User: The standout in this target site is a tryptophan, the only one there, sitting in a β-strand while most of its neighbours are helical. The target is a PAS domain S-box-containing protein from Arcicella, possibly one domain of it, and the binder is a nanobody. Numbering simply counts along each chain as shown.
Target: MFCLSSNTHCDSFRDFHSATPLLAAYEFMEISRKDALEFELFESFAHDKQWAFDLNKVKRFLQDRKNSIVITCKNQKIEWVNKGFSRMTGYESGEALGQFPRFLQGKETSSEAKIKIRNKLNLQEKYSGKIINYRKNGEKYLCKVDILPVFDKQNSLVNFIAFEHEVEK
Starting nanobody: QVQLQESGGGLVQPGGSLRLSCAASGDTSGFYLMGWYRQSPGKQRELVATIFRNGSTSHVYSVKGRFTISRENAKNAWYLQMNSLKPEDTGVYYCHAATKSYKESWGQGTQVTVSS

Computed backbone of the complex, before any changes:
């Protein structure tokens, strides 16, 4: 009775009315596995940097698949993003890594907001606000951004973490 | 391209031990985690153990105290020491690795059969 011999075939199963319960469970478990992988990769990154930061805060935030996380080095170059970043922006992780977040900005992005963010991060302070960004396809969106400095166990600044989600204007 | 190859599987009696090896070829410098999954007959592939970039490890509850993941960076290899084996540990064991950009690598699998 078991049809779980293949891990790679689930898309044709999306007609739930015509499919067996075992194929639906197979697809659900693969989604759950990938969500767990996302958090494991974040944990590996944080452990590698020796973060002195509440990782459960990130775990809870990631329970909403629409939530976006961007982690930068202290000079604001992107070092990690979650899958929610890709869903929101249209950019894959490999396209974002090594870039500065300004690649998301455009014509309507406020210069005052950009200056305020830079000033807060230079002071190693948190920032909260909304900023207009642009998806890969050129569509603008309003992004609620909460940026926190991250220190390691020796109390040195090592990263900034941005908790982000799209909001309606 | 990174290629992963398992070895060390086989037939063993309950209570016995096996050591699985995963050899990686290619550029492994981007791996943020390495690990082992298994697939028992009629079930889905499930996580068994993970070793993270910093060397810390995690094991699922059903194998805690019996299985130990380890790695040898000089050989681009990681291992699963399996002690006190039970018939329920029977399955195909796959080594696995992932980069921080969500690129996964899988081995072809090695059979472990625990049977009297």
């Amino acid at each position: 009775m078991f049809c779980l011999s293949s891990n790679t075939h689930c898309d044709s199963f999306r007609d739930f009315h015509s499919a067996t319960p075992l194929l639906a469970a197979y697809e659900f478990m693969e989604i759950s596995r990938k969500d767990a992988l996302e958090f494991e990769l974040f944990e590996s990154f944080a452990h590698d940097k020796q973060w002195a930061f509440d990782l459960n805060k990130v775990k809870r935030f990631l329970q909403d698949r629409k939530n976006s996380i961007v982690i930068t080095c202290k000079n604001q170059k992107i070092e990690w993003v979650n899958k929610g970043f890709s869903r929101m922006t249209g950019y894959e992780s490999g396209e974002a890594l090594g870039q500065f977040p300004r690649f998301l900005q455009g014509k309507e992005t406020s210069s005052e907001a950009k200056i305020k963010i830079r000033n807060k991060l230079n002071l190693q302070e948190k920032y909260s606000g909304k900023i207009i960004n642009y998806r890969k396809n050129g569509e603008k969106y309003l992004c609620k951004v909460d940026i926190l400095p991250v220190f390691d166990k020796q109390n040195s600044l090592v990263n900034f973490i941005a908790f982000e989600h799209e909001v309606e204007k | 391209q990174v290629q992963l190859q398992e070895s060390g599987g086989g037939l063993v009696q309950p209570g016995g031990s096996l050591r699985l090896s995963c050899a990686a070829s290619g550029d492994t410098s981007g791996f943020y985690l390495m690990g082992w999954y298994r697939q028992s007959p009629g079930k889905q592939r499930e996580l068994v153990a993970t070793i993270f970039r910093n060397g810390s490890t995690s094991h699922v509850y059903s194998v805690k105290g019996r299985f130990t993941i380890s790695r040898e960076n000089a050989k681009n290899a990681w291992y699963l020491q399996m002690n006190s084996l039970k018939p329920e540990d029977t399955g195909v064991y796959y080594c696995h690795a992932a980069t921080k950009s969500y690129k996964e690598s899988w081995g072809q699998g090695t059979q472990v059969t625990v049977s009297s």
What does the nanobody place against that tryptophan?

Model: Y102, in CDR3. Its ring lies against the target's E38, L41, W80, N82, K83 and S93, and its side chain hydrogen-bonds to the backbone of V81. Elsewhere, the binder's Y32 and L33 (CDR1) and F52 (CDR2) cover target helix residues from L37 to F45, R53 (CDR2) forms a salt bridge with D48, and E104 (CDR3) forms one with R33. All structures and binding effects here are computed, not measured; they are plausible, but only predictions.

User: Start with a mutant carrying G30S in CDR1 and A98V in CDR3. Both changes add a little bulk. What happens?

Model: There is a large predicted loss, so the starting design remains the parent. Binder residue 30 has no lasting contact with the target before or after. A98 only grazes the target's L37 and L41, while V98 settles against L37. The backbone of R53 loses its hydrogen bond to S44. That seems too little to explain such a drop, and the contacts don't show which change is responsible.

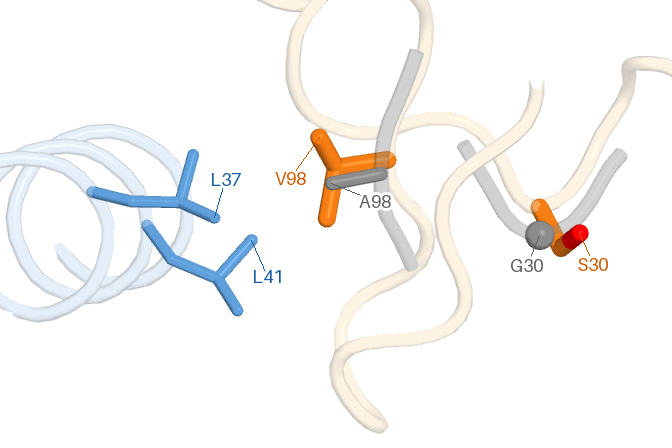
The binder's A98V and G30S, old side chains in gray and new in orange, with target residues L37 and L41 in blue. The close-ups each come from a single predicted structure, whose polar contacts are dashed; the discussion ignores those that don't recur across predictions.

User: Next, R53K in CDR2 with T99N in CDR3. Does lysine do arginine's job?

Model: Computed binding stays level, and the parent is kept. K53 keeps all that R53 had: the backbone hydrogen bond to the target's S44, and the contact and salt bridge with D48. Residue 99 just brushes L41 either way. T50 and F52 pick up contacts with E40 and E43. The likely reason for the tie is that lysine preserves the positive charge facing D48.

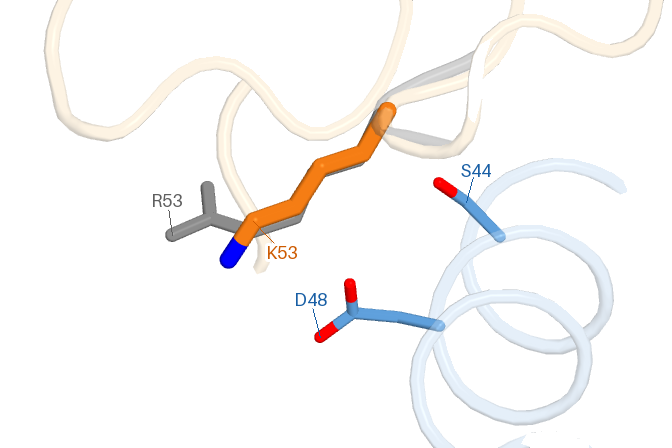
The binder's R53K beside target residues S44 and D48.

User: What about Y32T in CDR1 plus N54D in CDR2?

Model: The modelled interaction gets weaker, so the parent stands. Y32 rests its ring on the target's S44 and F45. T32 keeps the backbone hydrogen bond to S44 and adds another, but no longer covers F45. D54 still touches H47, as N54 did. R53 loses its backbone bond to S44, and K100 loses its contacts with E79 and L97, though T50 and F52 gain some. The missing aromatic surface probably contributes, but N54D can't be ruled out.

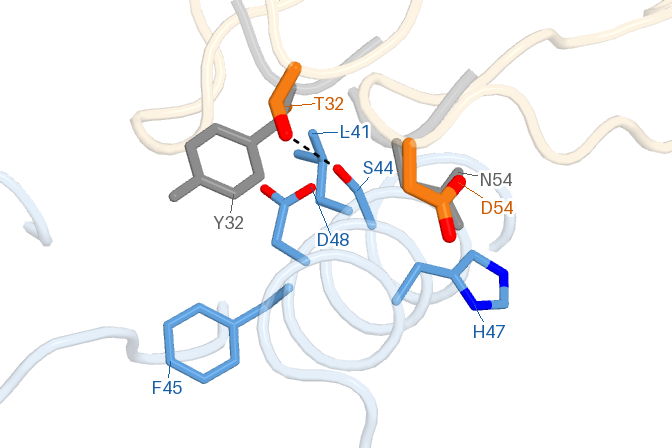
The binder's Y32T and N54D near target residues L41, S44, F45, H47 and D48.

User: Now two CDR2 changes, F52S and S56Y: one ring leaves, another arrives.

Model: This mutant scores above the parent in the predictions and becomes the new parent. F52 leaned on the target's E40 and S44; S52 hydrogen-bonds to D48 instead. S56 only skimmed H47, whereas Y56 covers S44 and H47 and hydrogen-bonds to H47. Y32 also gains a hydrogen bond to D48, while the backbone bonds from Y32 and R53 to S44 disappear. A small polar residue at 52 and an aromatic one at 56 plausibly both help, but the pair is untested separately.

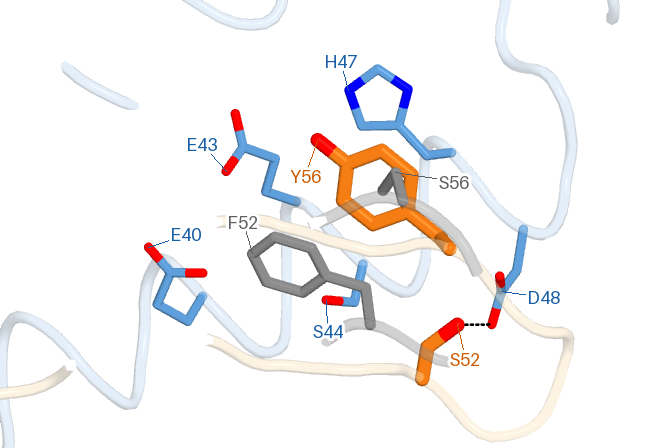
The binder's F52S and S56Y with target residues E40, E43, S44, H47 and D48.

User: On that parent, try Y32V and L33I, neighbours in CDR1.

Model: Predicted binding weakens, and the parent doesn't change. Y32 covered the target's S44 and F45 and hydrogen-bonded to D48; V32 merely grazes L41 and S44. I33 touches E40 and L41 just as L33 did. Valine's smaller side chain, with no hydroxyl, is the likelier weak point, though the two changes came together.

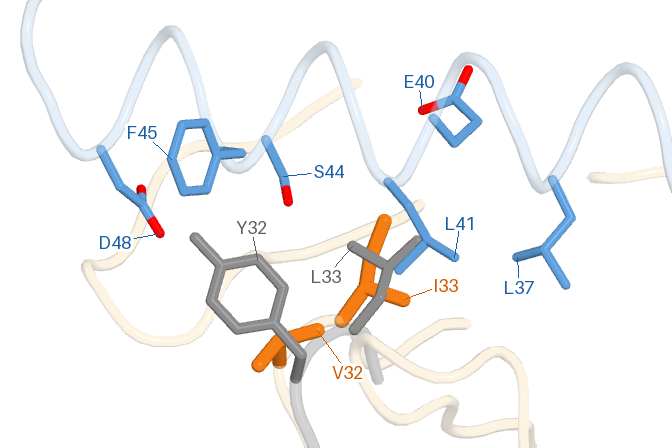
The binder's L33I and Y32V beside target residues L37, E40, L41, S44, F45 and D48.

User: Y32F in CDR1 and Y102F in CDR3 remove two hydroxyls but keep both rings. Is that tolerated?

Model: Yes, the modelled interaction is about as strong as before, and the parent stays. F32 still covers the target's S44 and F45 without the hydrogen bond to D48. F102 still spans E38, L41, W80, K83 and S93, and reaches N82, but loses the bond to V81's backbone. New backbone bonds from N54 to D48 and from K100 to W80 may compensate. The rings seem to matter more than the hydroxyls.

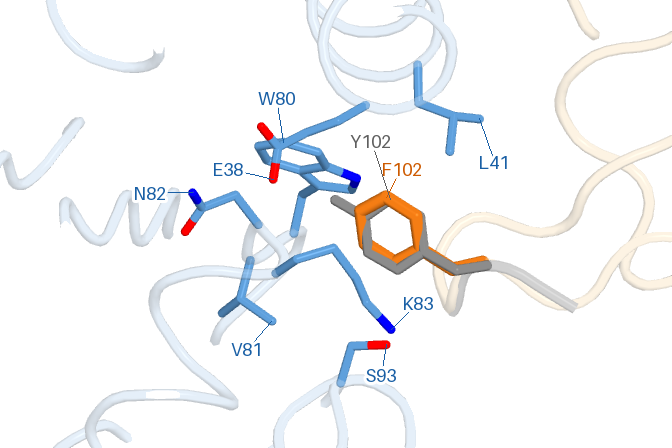
The binder's Y102F near target residues E38, L41, W80, V81, N82, K83 and S93.

User: And leucine at the same two positions, Y32L and Y102L?

Model: Computed binding goes down sharply, so the parent is retained. L32 only skims the target's L41. L102 touches L37, E38, L41 and K83, but its contacts with W80 and S93 are gone, as is the bond to V81's backbone. New hydrogen bonds from Y37 to R33 and from N54 to D48 don't rescue it. Greasy character without an aromatic ring appears insufficient, though the loss can't be divided between the two positions.

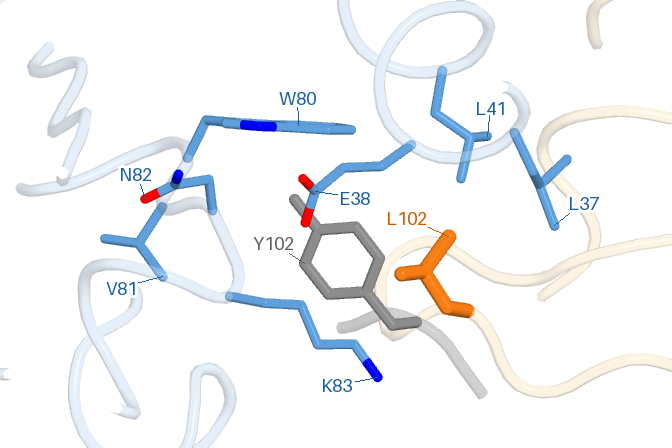
The binder's Y102L with target residues L37, E38, L41, W80, V81, N82 and K83.

User: Let's put leucines elsewhere: Y56L in CDR2 and S101L in CDR3.

Model: That is a predicted loss, and the parent remains. L56 keeps its contact with the target's H47 but gives up S44 and the hydrogen bond to H47. L101 spreads over S93, G94 and L97, yet loses the backbone bond to S93. Y32 and S52 also lose their hydrogen bonds to D48. The extra greasy contact apparently doesn't pay for the polar ones lost.

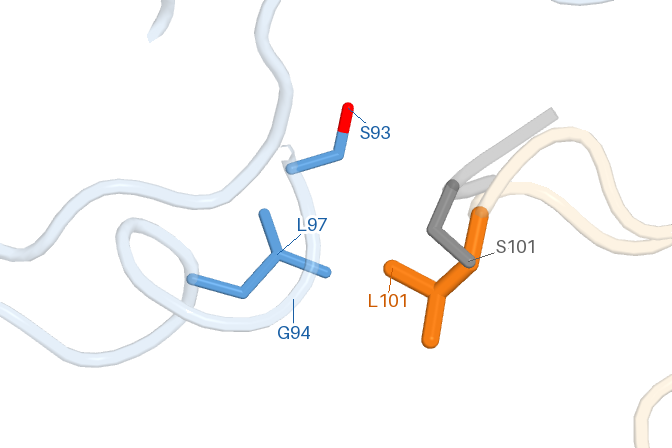
The binder's S101L beside target residues S93, G94 and L97.

User: How about N54S in CDR2 with K100L in CDR3, which trades a charge for grease?

Model: The predictions put it level with the parent, which is kept. S54 still touches the target's D48 and adds a hydrogen bond to it. K100 hydrogen-bonds to the backbone of E79; L100 drops that and rests against W80. Y37 gains a hydrogen bond to R33. Greasy contact with the tryptophan may offset the lost lysine bond.

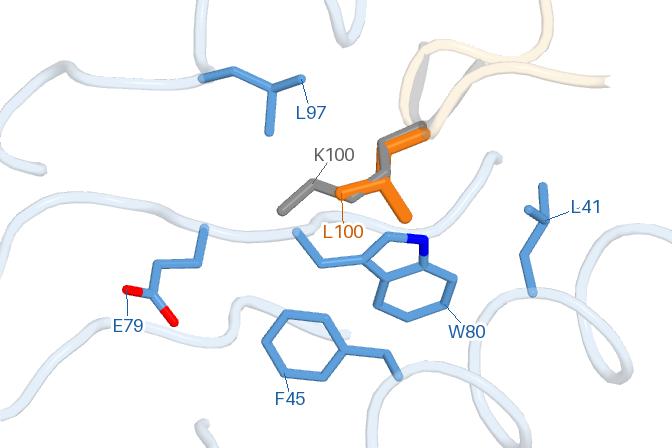
The binder's K100L near target residues L41, F45, E79, W80 and L97.

User: Y32F again, this time with Y56W in CDR2. Is there room for a larger ring?

Model: It seems so: no meaningful change in modelled binding, and the parent stays. W56 covers the target's S44 and H47 as Y56 did and adds E43, but lacks the hydrogen bond to H47. F32 keeps S44 and F45 and loses the bond to D48, while N54's backbone gains one there. Both positions keep an aromatic ring, which probably explains the tolerance.

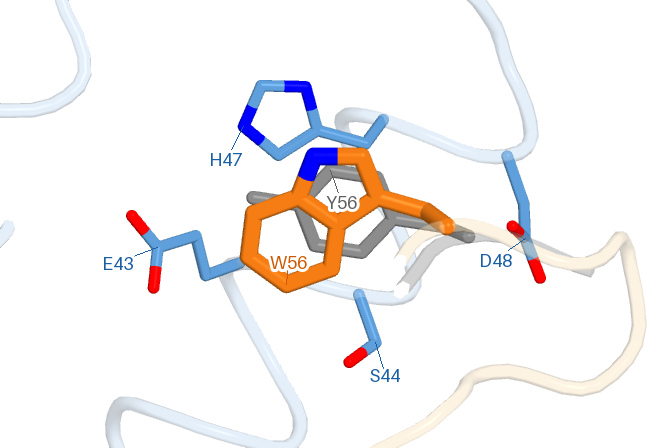
The binder's Y56W with target residues E43, S44, H47 and D48.

User: Then N54K and Y56I, both in CDR2. Lysine would face an acidic residue.

Model: Even so, the mutant scores below the parent in the predictions, and the parent stands. K54 touches the target's D48, as N54 did, with no salt bridge in the model. I56 still meets H47 but loses S44 and the hydrogen bond. Isoleucine's lack of both ring and hydroxyl is a reasonable suspect, but N54K may share the blame.

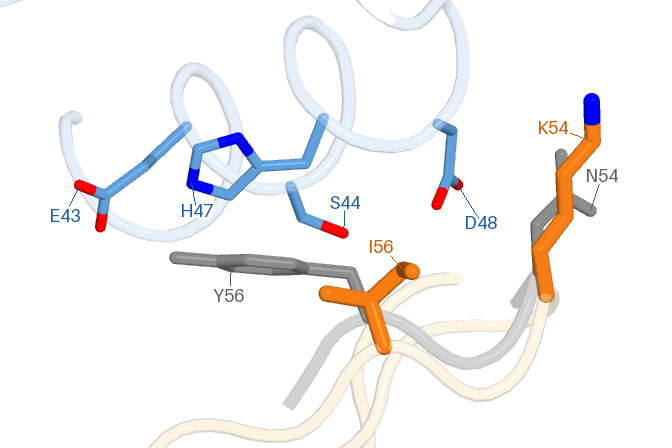
The binder's Y56I and N54K beside target residues E43, S44, H47 and D48.

User: What do Y32H in CDR1 and E104Q in CDR3 do?

Model: They are predicted to weaken binding severely, so the parent is unchanged. H32 hydrogen-bonds to the target's S44 but loses F45 and D48. Q104 still touches L37, but the salt bridge to R33 is gone; relief from the like charge of the target's E30 doesn't make up for it. Y37 and W106 also let go of R33. Glutamine has no charge to pair with arginine, a likely part of the cause alongside the change at 32.

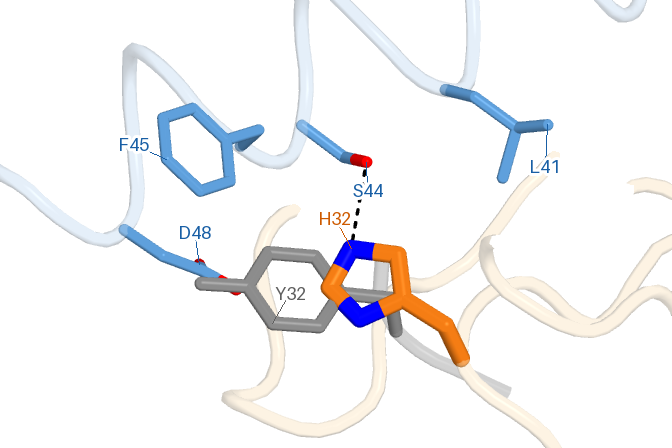
The binder's Y32H near target residues L41, S44, F45 and D48.

User: Two more CDR3 changes: S101A and K103E.

Model: Computed binding holds steady, and the parent is kept. A101 still touches the target's S93 but loses the backbone hydrogen bond to it. Residue 103 makes no lasting contact as lysine or glutamate, which fits its charge reversal having little effect. The bond at 101 looks dispensable.

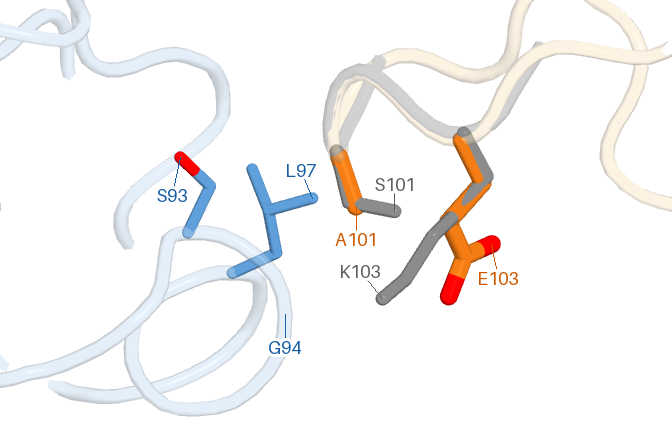
The binder's S101A and K103E with target residues S93, G94 and L97.

User: Now Y32D in CDR1 with T50I in CDR2.

Model: The modelled interaction weakens, leaving the parent in place. D32 only brushes the target's L41 and S44, losing F45 and the hydrogen bond to D48. I50 makes firmer contact with E40 than T50 did, and N54's backbone gains a bond to D48. A small, negatively charged side chain is probably a poor replacement for a ring near acidic D48.

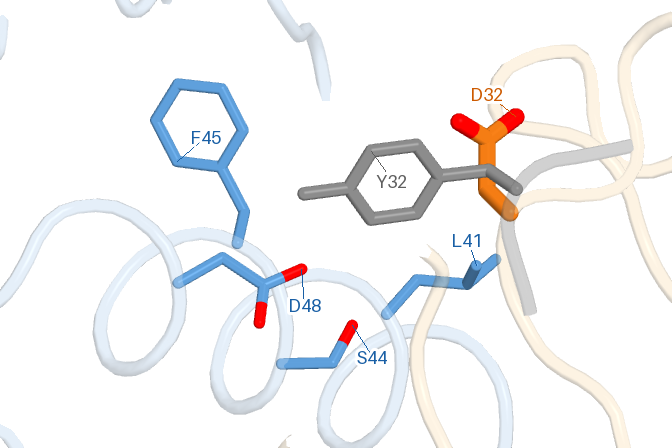
The binder's Y32D beside target residues L41, S44, F45 and D48.

User: S52T and N54T, then: threonine twice in CDR2.

Model: This is another predicted loss, and the parent stays. T52 leans on the target's S44 and gives up S52's hydrogen bond to D48. T54 does form a bond to D48 while still touching it. Further off, Y56 leaves S44, L47 leaves E40, and K100 loses its bond to E79's backbone. Threonine's added bulk may suit position 52 less well than serine, but the changes aren't separated.

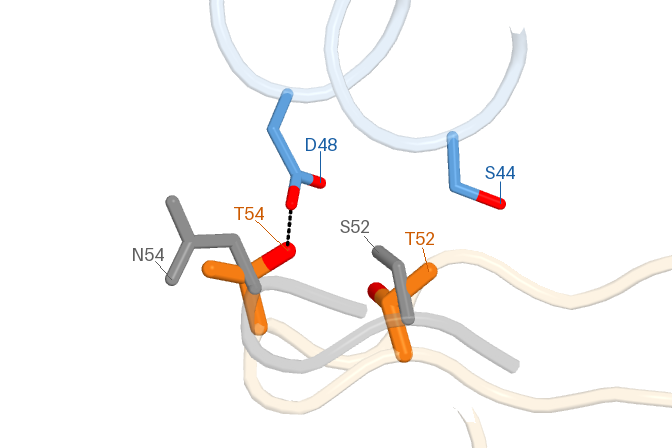
The binder's S52T and N54T near target residues S44 and D48.

User: What if N54G in CDR2 is paired with S101A in CDR3?

Model: Predicted binding improves, and this mutant becomes the parent. N54 touched the target's D48 with its side chain; G54 hydrogen-bonds to it through the backbone. A101 keeps S93 but not the backbone bond, and Y32 now also meets L41. Since S101A made no difference alongside K103E, glycine may be the more useful change, but no mutant isolates it.

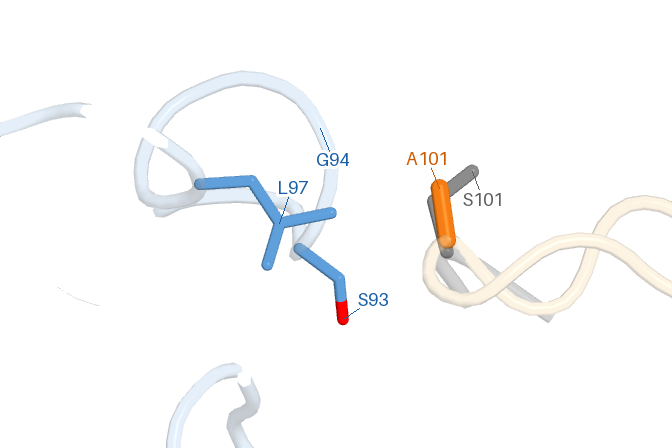
The binder's S101A with target residues S93, G94 and L97.

User: On this new parent, Y32F returns with T99I in CDR3.

Model: The predicted loss is large, and the parent is retained. The model gives no reliable placement for this mutant, so there are no new contacts to compare. In the parent, Y32 touches the target's L41, S44 and F45 and bonds to D48, while T99 only skims L41. Y32F was tolerated in two mutants of the earlier parent, so T99I or the combination is suspect, but the cause stays open.

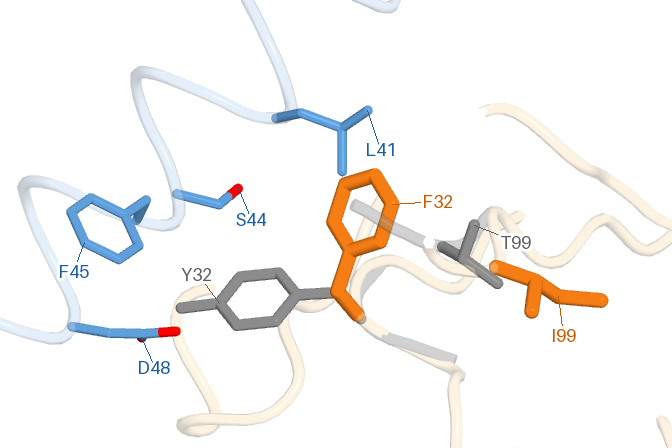
The binder's Y32F and T99I, laid onto the earlier design's pose, beside target residues L41, S44, F45 and D48.

User: And G54D in CDR2 with K100E in CDR3?

Model: Computed binding goes down, and the parent holds. D54 touches the target's D48, like charge against like, and the backbone hydrogen bond is lost. E100 only grazes E79, S93 and L97, without K100's bond to E79's backbone. Repulsion between the new acids and the target's own is a plausible reason.

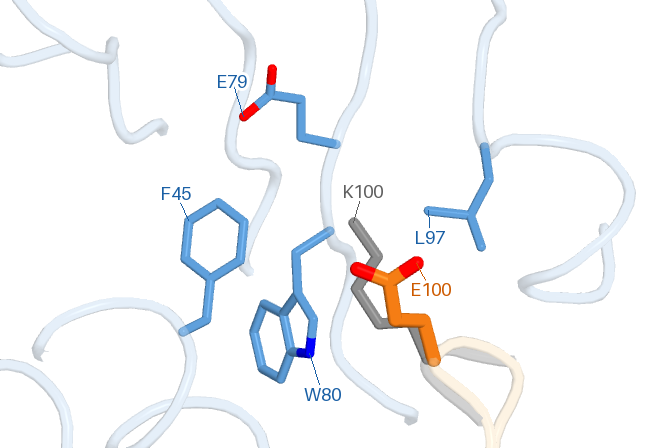
The binder's K100E near target residues F45, E79, W80 and L97.

User: Which design comes out on top overall?

Model: The mutant with N54G and S101A, built on F52S and S56Y. Its predicted gain over the starting nanobody is large.
Final nanobody: QVQLQESGGGLVQPGGSLRLSCAASGDTSGFYLMGWYRQSPGKQRELVATISRGGYTSHVYSVKGRFTISRENAKNAWYLQMNSLKPEDTGVYYCHAATKAYKESWGQGTQVTVSS

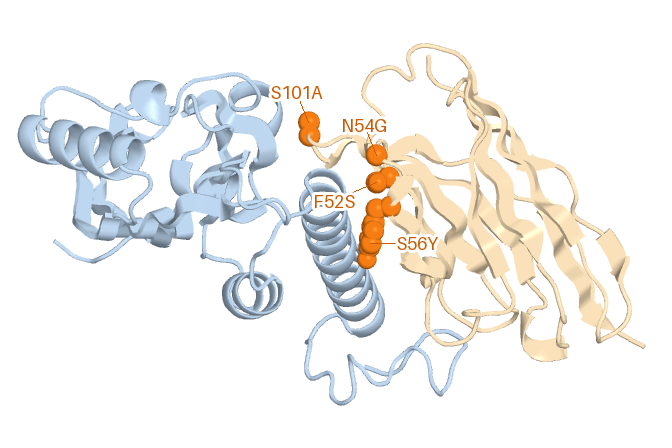
The whole final complex, target in pale blue and binder in pale orange, with side chains that differ from the start as orange spheres.

User: So what does this target want from a binder?

Model: The predictions favor aromatic rings at three binder positions. At 102, tyrosine or phenylalanine covers W80 and its neighbours; at 32, either one covers S44 and F45; at 56, tyrosine or tryptophan sits on H47 and S44. Every non-aromatic replacement tried there came with a predicted loss, though always alongside another change.

Near D48, small and uncharged looks best: serine at 52, and glycine at 54, with serine also tolerated there. Aspartate at 54 went with a loss both times. Keep E104 for its salt bridge with R33, since its one replacement accompanied a large loss. At 100, lysine or leucine seems workable, but glutamate is doubtful beside E79. At 101, alanine serves, while leucine is suspect.

Also be wary of added bulk at 98 and 99, where valine and isoleucine each appeared in a mutant with a large predicted loss that the contacts don't explain.